Engineer: The target is a bacterial GIY-YIG nuclease family protein, with this sequence: MARAFYVYILASETRELYVGITNNLARRLVQHRDGTDPYRYVFRHATTRLVHVETAGEARDAIQREKQLKGWTRRRKLALIEETNPAWDDLTVAWRIL

The starting nanobody, numbered sequentially along its chain, is: QVQLVESGGGLVQAGGSLTLSCVASGRTSIIRQMGWFRQAPGKEREFVAAILLVAGLTNYADSVKGRFTISRDDAKNTVYLQMNSLKPEETAVYYCAARATVKTRGGKEYVDYWGQGTQVTVSS

Backbone model:
Amino acid sequence: MARAFYVYILASETRELYVGITNNLARRLVQHRDGTDPYRYVFRHATTRLVHVETAGEARDAIQREKQLKGWTRRRKLALIEETNPAWDDLTVAWRIL
Amino acid sequence: QVQLVESGGGLVQAGGSLTLSCVASGRTSIIRQMGWFRQAPGKEREFVAAILLVAGLTNYADSVKGRFTISRDDAKNTVYLQMNSLKPEETAVYYCAARATVKTRGGKEYVDYWGQGTQVTVSS
Repeated sequence: MARAFYVYILASETRELYVGITNNLARRLVQHRDGTDPYRYVFRHATTRLVHVETAGEARDAIQREKQLKGWTRRRKLALIEETNPAWDDLTVAWRIL
Repeated sequence: QVQLVESGGGLVQAGGSLTLSCVASGRTSIIRQMGWFRQAPGKEREFVAAILLVAGLTNYADSVKGRFTISRDDAKNTVYLQMNSLKPEETAVYYCAARATVKTRGGKEYVDYWGQGTQVTVSS
């Protein structure tokens, strides 16, 4: 019964960043990759790798977090990503054990 | 700092079903992904399934897609592997694994934790 909202960051191969919010991350990622995204920013910039995701229990908390992240400098966003994903893995790809 | 304990292994007939469980304990807040690997006698350990804990996104080896389901119980620090339509070639030791990110002198790095394994035997 828990409801979850996701604040996420996508990255291009050159590490251009897109910050988004959704209540259905799997569906949203398909939209980003198929070019059906209403904003079309992701398709034009090839920001398709999921590099960071956070959960919130309420929409207003997720909205506020999204706005906060969008206001951060690039450096600050990079530090956030690297805190949990130092290899910049696409989090949607099967686990790679080296 | 993180311990993983598997359970639910055993003997099952081909075409049958089995559910594996993995309970994480210790510093579980640093775990970002959990998953299952397996190793059959004389073979390398191979990936079976994984789940990204924060978002519940799942990945599967092609050989198990549609038959195996990984899931988790948020309250119990537990992940499950539901295995249906089992085949004799899936006889193996199944290992739970967890991937964490930790701070080191050289920056952030992955650390992987492994359980002791649980035997699954699928008879023909």

Analyst: All structures and binding effects here are computed, not measured, and may be mistaken.

Engineer: What happens with aspartate in place of Leu52 and tyrosine in place of Leu57, both in the nanobody's CDR2?

Analyst: The mutant ranks worse than the starting design, which remains the baseline. Two nonpolar side chains give way to a charge and a large ring, but neither design has a reliable placement on the target, so contacts cannot explain the result.

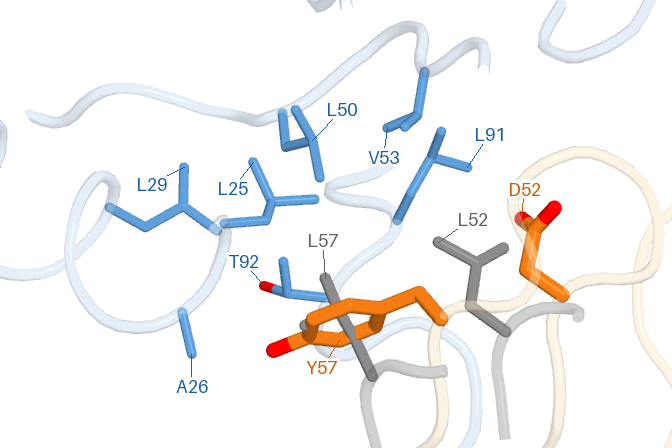
Aspartate at 52 and tyrosine at 57 near target Leu29, Val53 and Leu91, with old side chains gray, new ones orange and target residues blue. These views use one predicted model apiece and draw its polar contacts as dashes; the discussion ignores those that don't recur across predictions.

Engineer: And phenylalanine in place of Val54, in the same loop?

Analyst: Predicted binding is reduced. The side chain stays hydrophobic and grows bulkier, while the binding position remains uncertain.

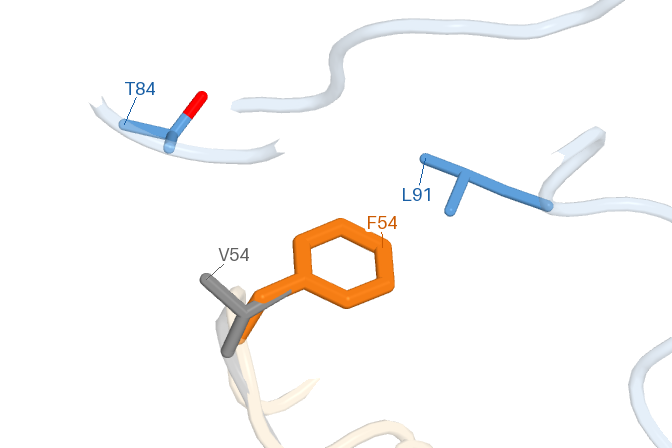
Phenylalanine at 54 with target Thr84 and Leu91, the old binder overlaid on the new pose.

Engineer: In CDR3, what about phenylalanine in place of Arg99?

Analyst: That is predicted to diminish binding. It removes a positive charge and hydrogen bond donors, though neither model is dependable enough to show whether they have partners.

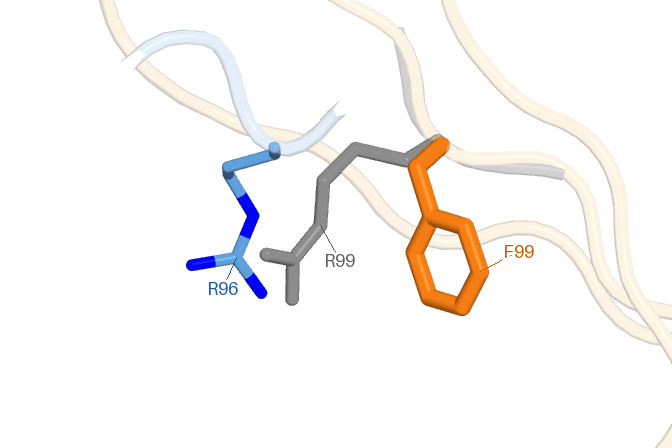
Phenylalanine at 99 with target Arg96, the old binder superimposed on the new pose.

Engineer: How does lysine in place of Leu57 fare?

Analyst: It ranks worse. Replacing this CDR2 leucine is unfavorable even as a single mutation, perhaps because a nonpolar group suits the spot better than a charge. The docking is too uncertain to say.

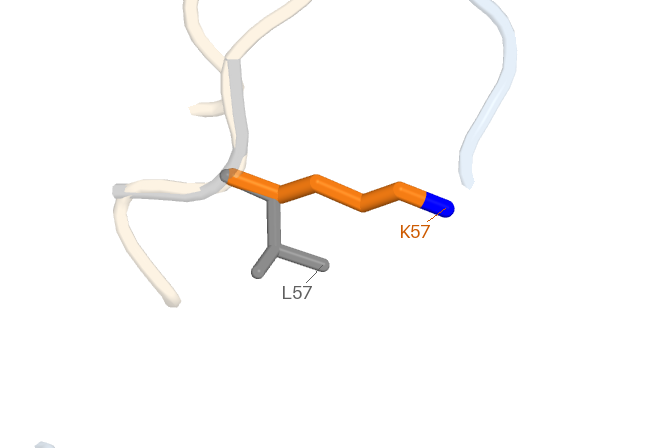
Lysine at 57, with the old binder overlaid on the new pose and no target residue near enough to draw.

Engineer: What does serine in place of Asp112 do, late in CDR3?

Analyst: Predicted affinity is lower. A negative charge becomes a small hydroxyl, with no trustworthy interface to interpret before or after.

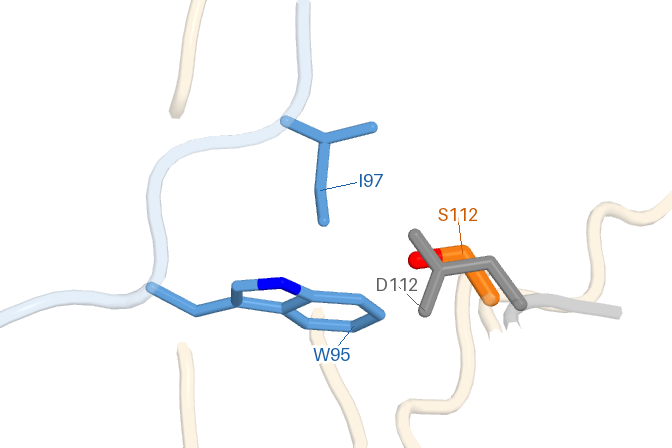
Serine at 112 beside target Trp95 and Ile97.

Engineer: Take asparagine in place of Ala50 in CDR2, with serine in place of Ala98 in CDR3.

Analyst: The pair ranks worse. Both make a small nonpolar residue polar, but their effects cannot be separated and the pose is unresolved.

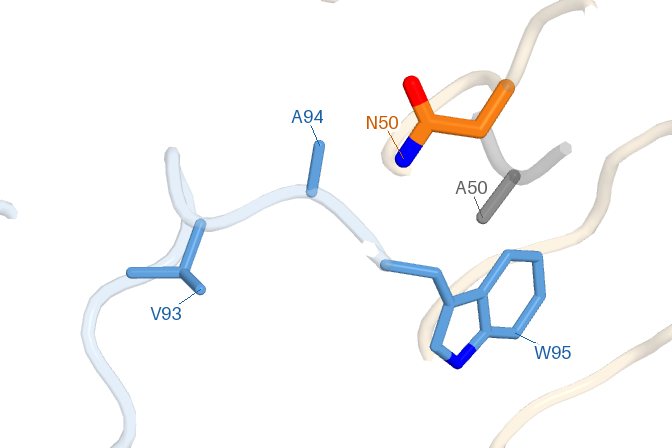
Asparagine at 50 near target Val93, Ala94 and Trp95.

Engineer: What about glycine in place of Leu52?

Analyst: This mutation is predicted to weaken binding. Glycine removes the side chain and may loosen CDR2, although no credible complex supports that reading.

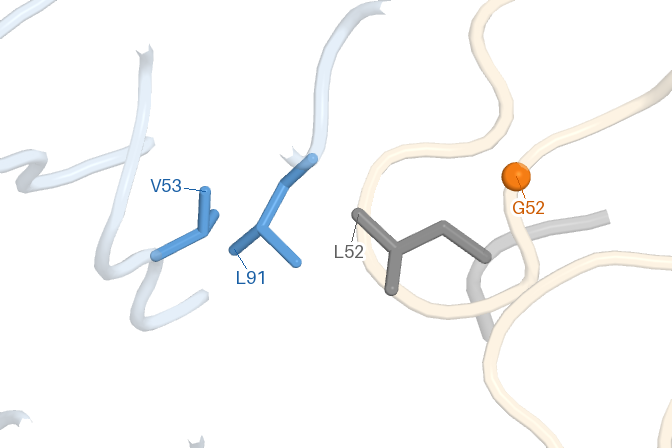
Glycine at 52 with target Val53 and Leu91.

Engineer: And glycine in place of Arg32, in CDR1?

Analyst: It ranks worse, so the starting design is still the baseline. A long, charged side chain is lost, and the models leave its role open.

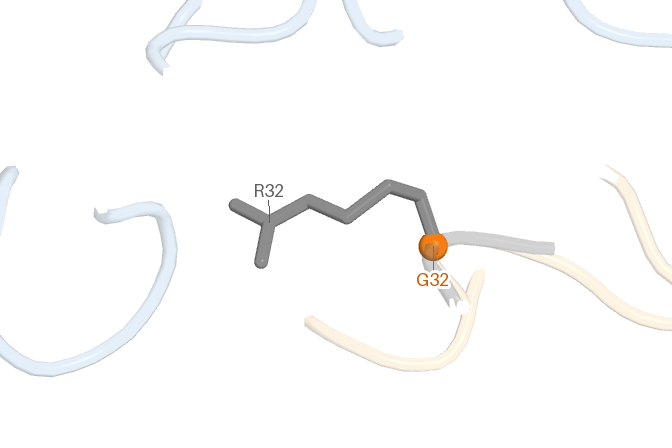
Glycine at 32, with the old binder overlaid on the new pose and no target residue in drawing range.

Engineer: One position along, what does arginine in place of Gln33 give?

Analyst: Predicted binding is improved, and this mutant becomes the baseline. The nanobody now has a well-defined pose, in which Arg33 hydrogen bonds to the backbone of target Val93 and lies against target Trp95. Arginine plausibly suits this spot because its long stem can rest on the ring while its tip reaches a backbone oxygen.

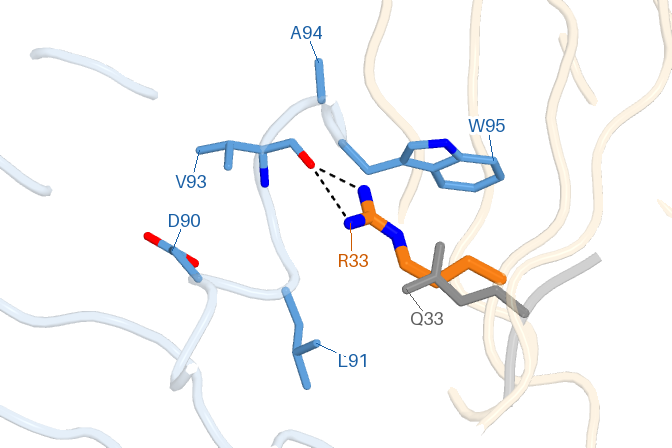
Arginine at 33 among target Leu91, Val93 and Trp95.

Engineer: With Arg33 kept, how about glutamine in place of Gly35 in CDR1 and threonine in place of Ala50 in CDR2?

Analyst: Predicted affinity is much lower, and the pose becomes uncertain. In the baseline, Gly35 just grazes target Trp95 and Ala50 sits against it. Larger side chains may crowd that ring, though either mutation could be responsible.

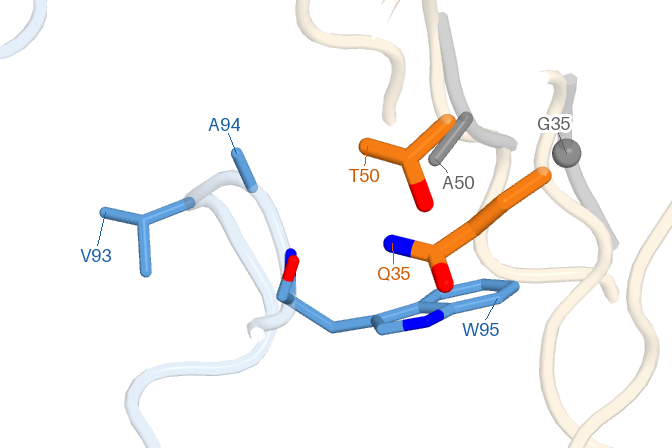
Glutamine at 35 and threonine at 50 near target Ala94 and Trp95, the mutant overlaid on the baseline pose.

Engineer: What about glutamine in place of Thr101, in CDR3?

Analyst: It ranks far worse. Thr101 nestles against target Thr84 and hydrogen bonds to its backbone, whereas the mutant has no dependable placement. Glutamine can also donate hydrogen bonds, so its greater length may be the problem.

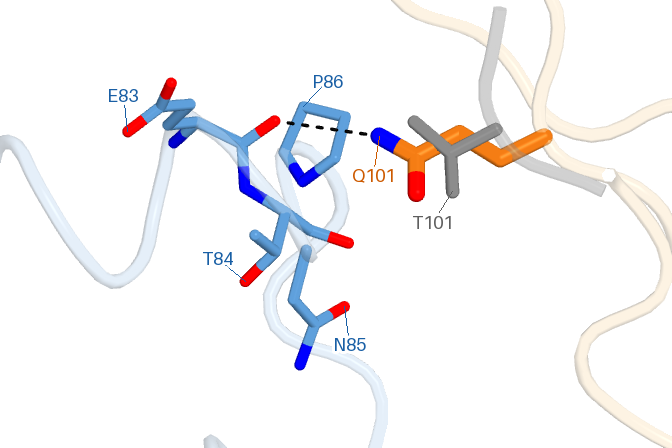
Glutamine at 101 by target Glu83, Thr84 and Pro86.

Engineer: Consider glutamine in place of Arg32 in CDR1, together with histidine in place of Lys108 in CDR3.

Analyst: Together they are predicted to boost binding greatly, and both enter the baseline. Gln32 touches target Thr84, as the arginine does. Lys108 contacts target Glu83 and forms a salt bridge with it; His108 gives up the bridge but lies against target Glu82, Glu83 and Pro86. A ring spanning that helix end may be worth more than one ion pair, but the gain cannot be assigned to either mutation alone.

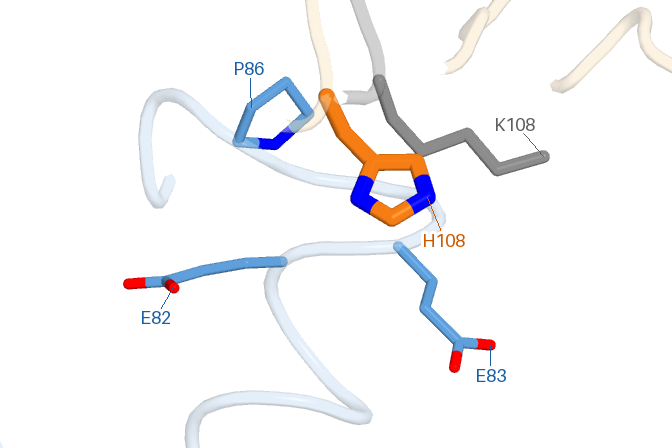
Histidine at 108 with target Glu82, Glu83 and Pro86.

Engineer: What happens with alanine in place of Arg33?

Analyst: Predicted binding is reduced. Alanine still touches target Trp95 but cannot make the hydrogen bond to Val93. The framework contacts shift too: nanobody Phe37 and Arg45 leave target Ile97, Phe47 leaves target Ala94, and Phe37 and Trp114 meet target Leu98. This suggests that Arg33 helps hold the target's C-terminal segment in position.

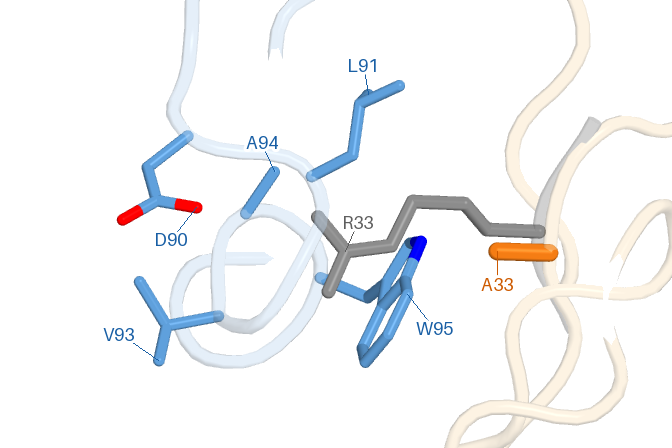
Alanine at 33 near target Leu91, Val93 and Trp95.

Engineer: And tryptophan in place of Thr101?

Analyst: That mutant ranks much worse. Tryptophan keeps contact with target Glu83 and Thr84 but loses Pro86 and the bond to the Thr84 backbone. Nanobody Gln32, Arg45 and His108 lose touch with target Thr84, Ile97 and Glu82, respectively, although Arg33 gains a bond to the backbone of target Leu91. The bulky ring probably disturbs a close fit.

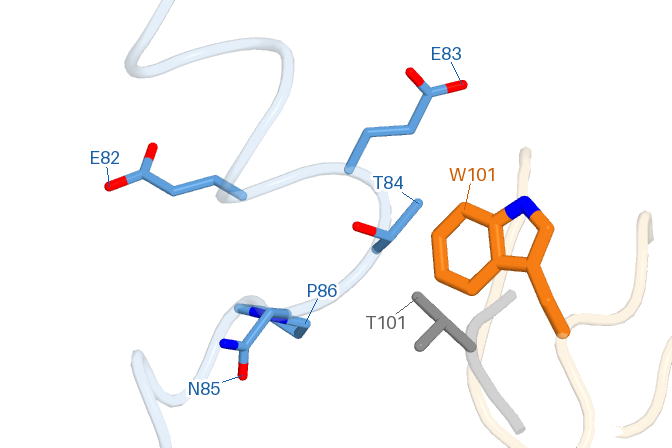
Tryptophan at 101 beside target Glu83, Thr84 and Pro86.

Engineer: Further along CDR3, what about serine in place of Tyr110?

Analyst: Predicted affinity is higher, so Ser110 joins the baseline. Tyrosine hydrogen bonds to target Asn85 and Asp89 and also covers Pro86 and Ala87. Serine makes just a hydrogen bond to the Ala87 backbone. However, nanobody Arg99 and Asp112 now reach target Leu98, with Asp112 bonding to its backbone, while Val54 loses contact with target Glu54. The smaller residue may let CDR3 settle around the target's tail, so a side chain rich in contacts can still be worth replacing.

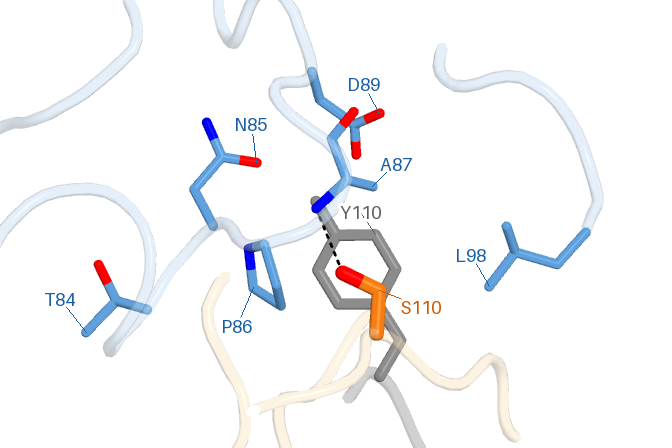
Serine at 110 with target Asn85, Ala87, Asp89 and Leu98.

Engineer: How do arginine in place of Leu57 and isoleucine in place of His108 do together?

Analyst: Predicted binding is sharply reduced, and no convincing pose remains. In the baseline, Leu57 fits against target Ala26, Leu29 and Thr92, a largely nonpolar patch that probably suits a charge poorly. Isoleucine may also fail to mimic histidine's flat, polar ring against target Glu82, Glu83 and Pro86. Their shares of the loss are unknown.

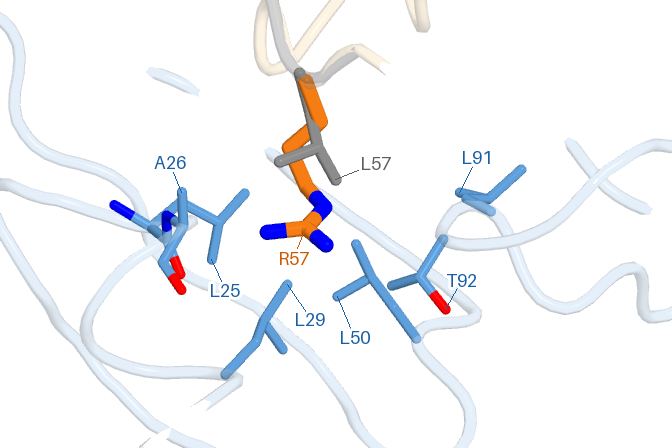
Arginine at 57 near target Ala26, Leu29 and Thr92, the mutant superimposed on the baseline pose.

Engineer: What does leucine in place of Thr101 give?

Analyst: It ranks worse. Leucine touches target Thr84 and Pro86 as threonine does, but has no hydroxyl for the backbone bond. Nanobody Gln32 trades its packing on Thr84 for a bond to that backbone, and His108 loses target Glu82 and Pro86. Glutamine, tryptophan and leucine all exceed threonine in size, which suggests that this site wants a compact hydrogen bond donor.

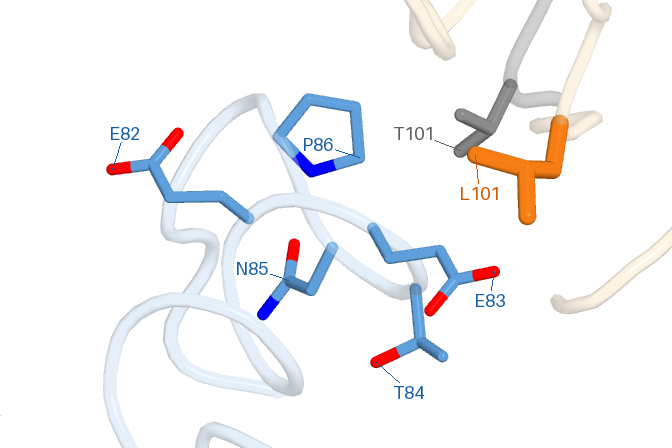
Leucine at 101 next to target Thr84 and Pro86.

Engineer: What about lysine in place of Gly35, with leucine in place of Asp112?

Analyst: The combination is predicted to diminish binding severely, leaving the placement unclear. Lysine puts a long, charged chain where glycine skims target Trp95. Leucine cannot reproduce the hydrogen bond from the Asp112 side chain to the backbone of target Leu98. Either could account for the drop.

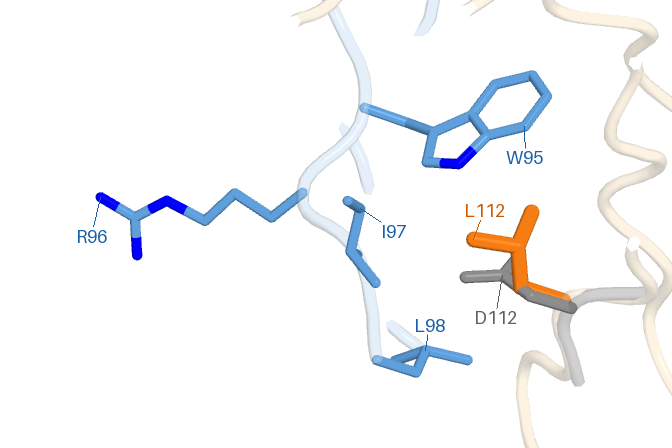
Leucine at 112 near target Ile97 and Leu98, the mutant overlaid on the baseline pose.

Engineer: And serine in place of Gly35, with tyrosine in place of Arg99?

Analyst: This mutant ranks far worse and has no reliable pose. In the baseline, Arg99 forms a salt bridge with target Asp89, bonds to the Arg96 backbone, and rests on Trp95 and Leu98. Tyrosine cannot supply that charge. Even serine might crowd Trp95 from position 35, but Gly35 is never changed alone, so its importance is unproven.

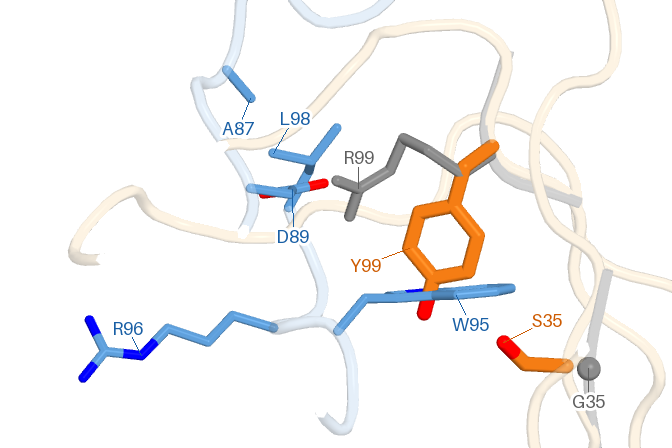
Tyrosine at 99 and serine at 35 with target Asp89, Trp95 and Arg96, the mutant overlaid on the baseline pose.

Engineer: Which design comes out best overall?

Analyst: The one carrying Gln32, Arg33, His108 and Ser110. It ranks far better than the start and has a confidently modelled interface. Its sequence is: QVQLVESGGGLVQAGGSLTLSCVASGRTSIIQRMGWFRQAPGKEREFVAAILLVAGLTNYADSVKGRFTISRDDAKNTVYLQMNSLKPEETAVYYCAARATVKTRGGHESVDYWGQGTQVTVSS

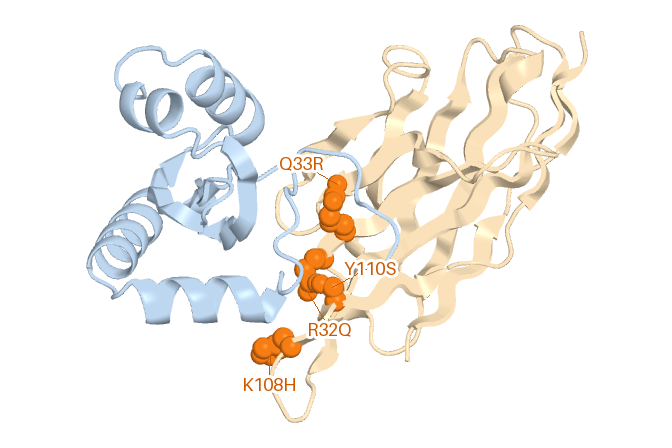
The whole final complex, with the target pale blue, the nanobody pale orange and side chains that differ from the start as orange spheres.

Engineer: What does this target want from a binder?

Analyst: The predictions favor a binder that cradles the target's C-terminal segment, especially Trp95, and hydrogen bonds to its backbone. On the nanobody, that means arginine at 33 reaching target Val93, arginine at 99 pairing with target Asp89, and aspartate at 112 holding target Leu98. Small residues at 35, 50 and 97 appear to leave room for the tryptophan, while framework Phe37, Arg45, Phe47 and Trp114 line the stretch from target Ala94 to Ile97.

Around target Glu82 to Ala87, the models prefer compact threonine at 101, serine over tyrosine at 110, and histidine at 108 together with glutamine at 32. In CDR2, they keep nonpolar Leu52, Val54 and Leu57 against target Val53, Leu91, Ala26 and Leu29.

They disfavor enlarging position 101, cutting back Arg33, or replacing Arg99 with an aromatic ring. Bulk beside target Trp95 and charge on the CDR2 patch also look unfavorable, though that evidence comes from paired mutations or uncertain poses.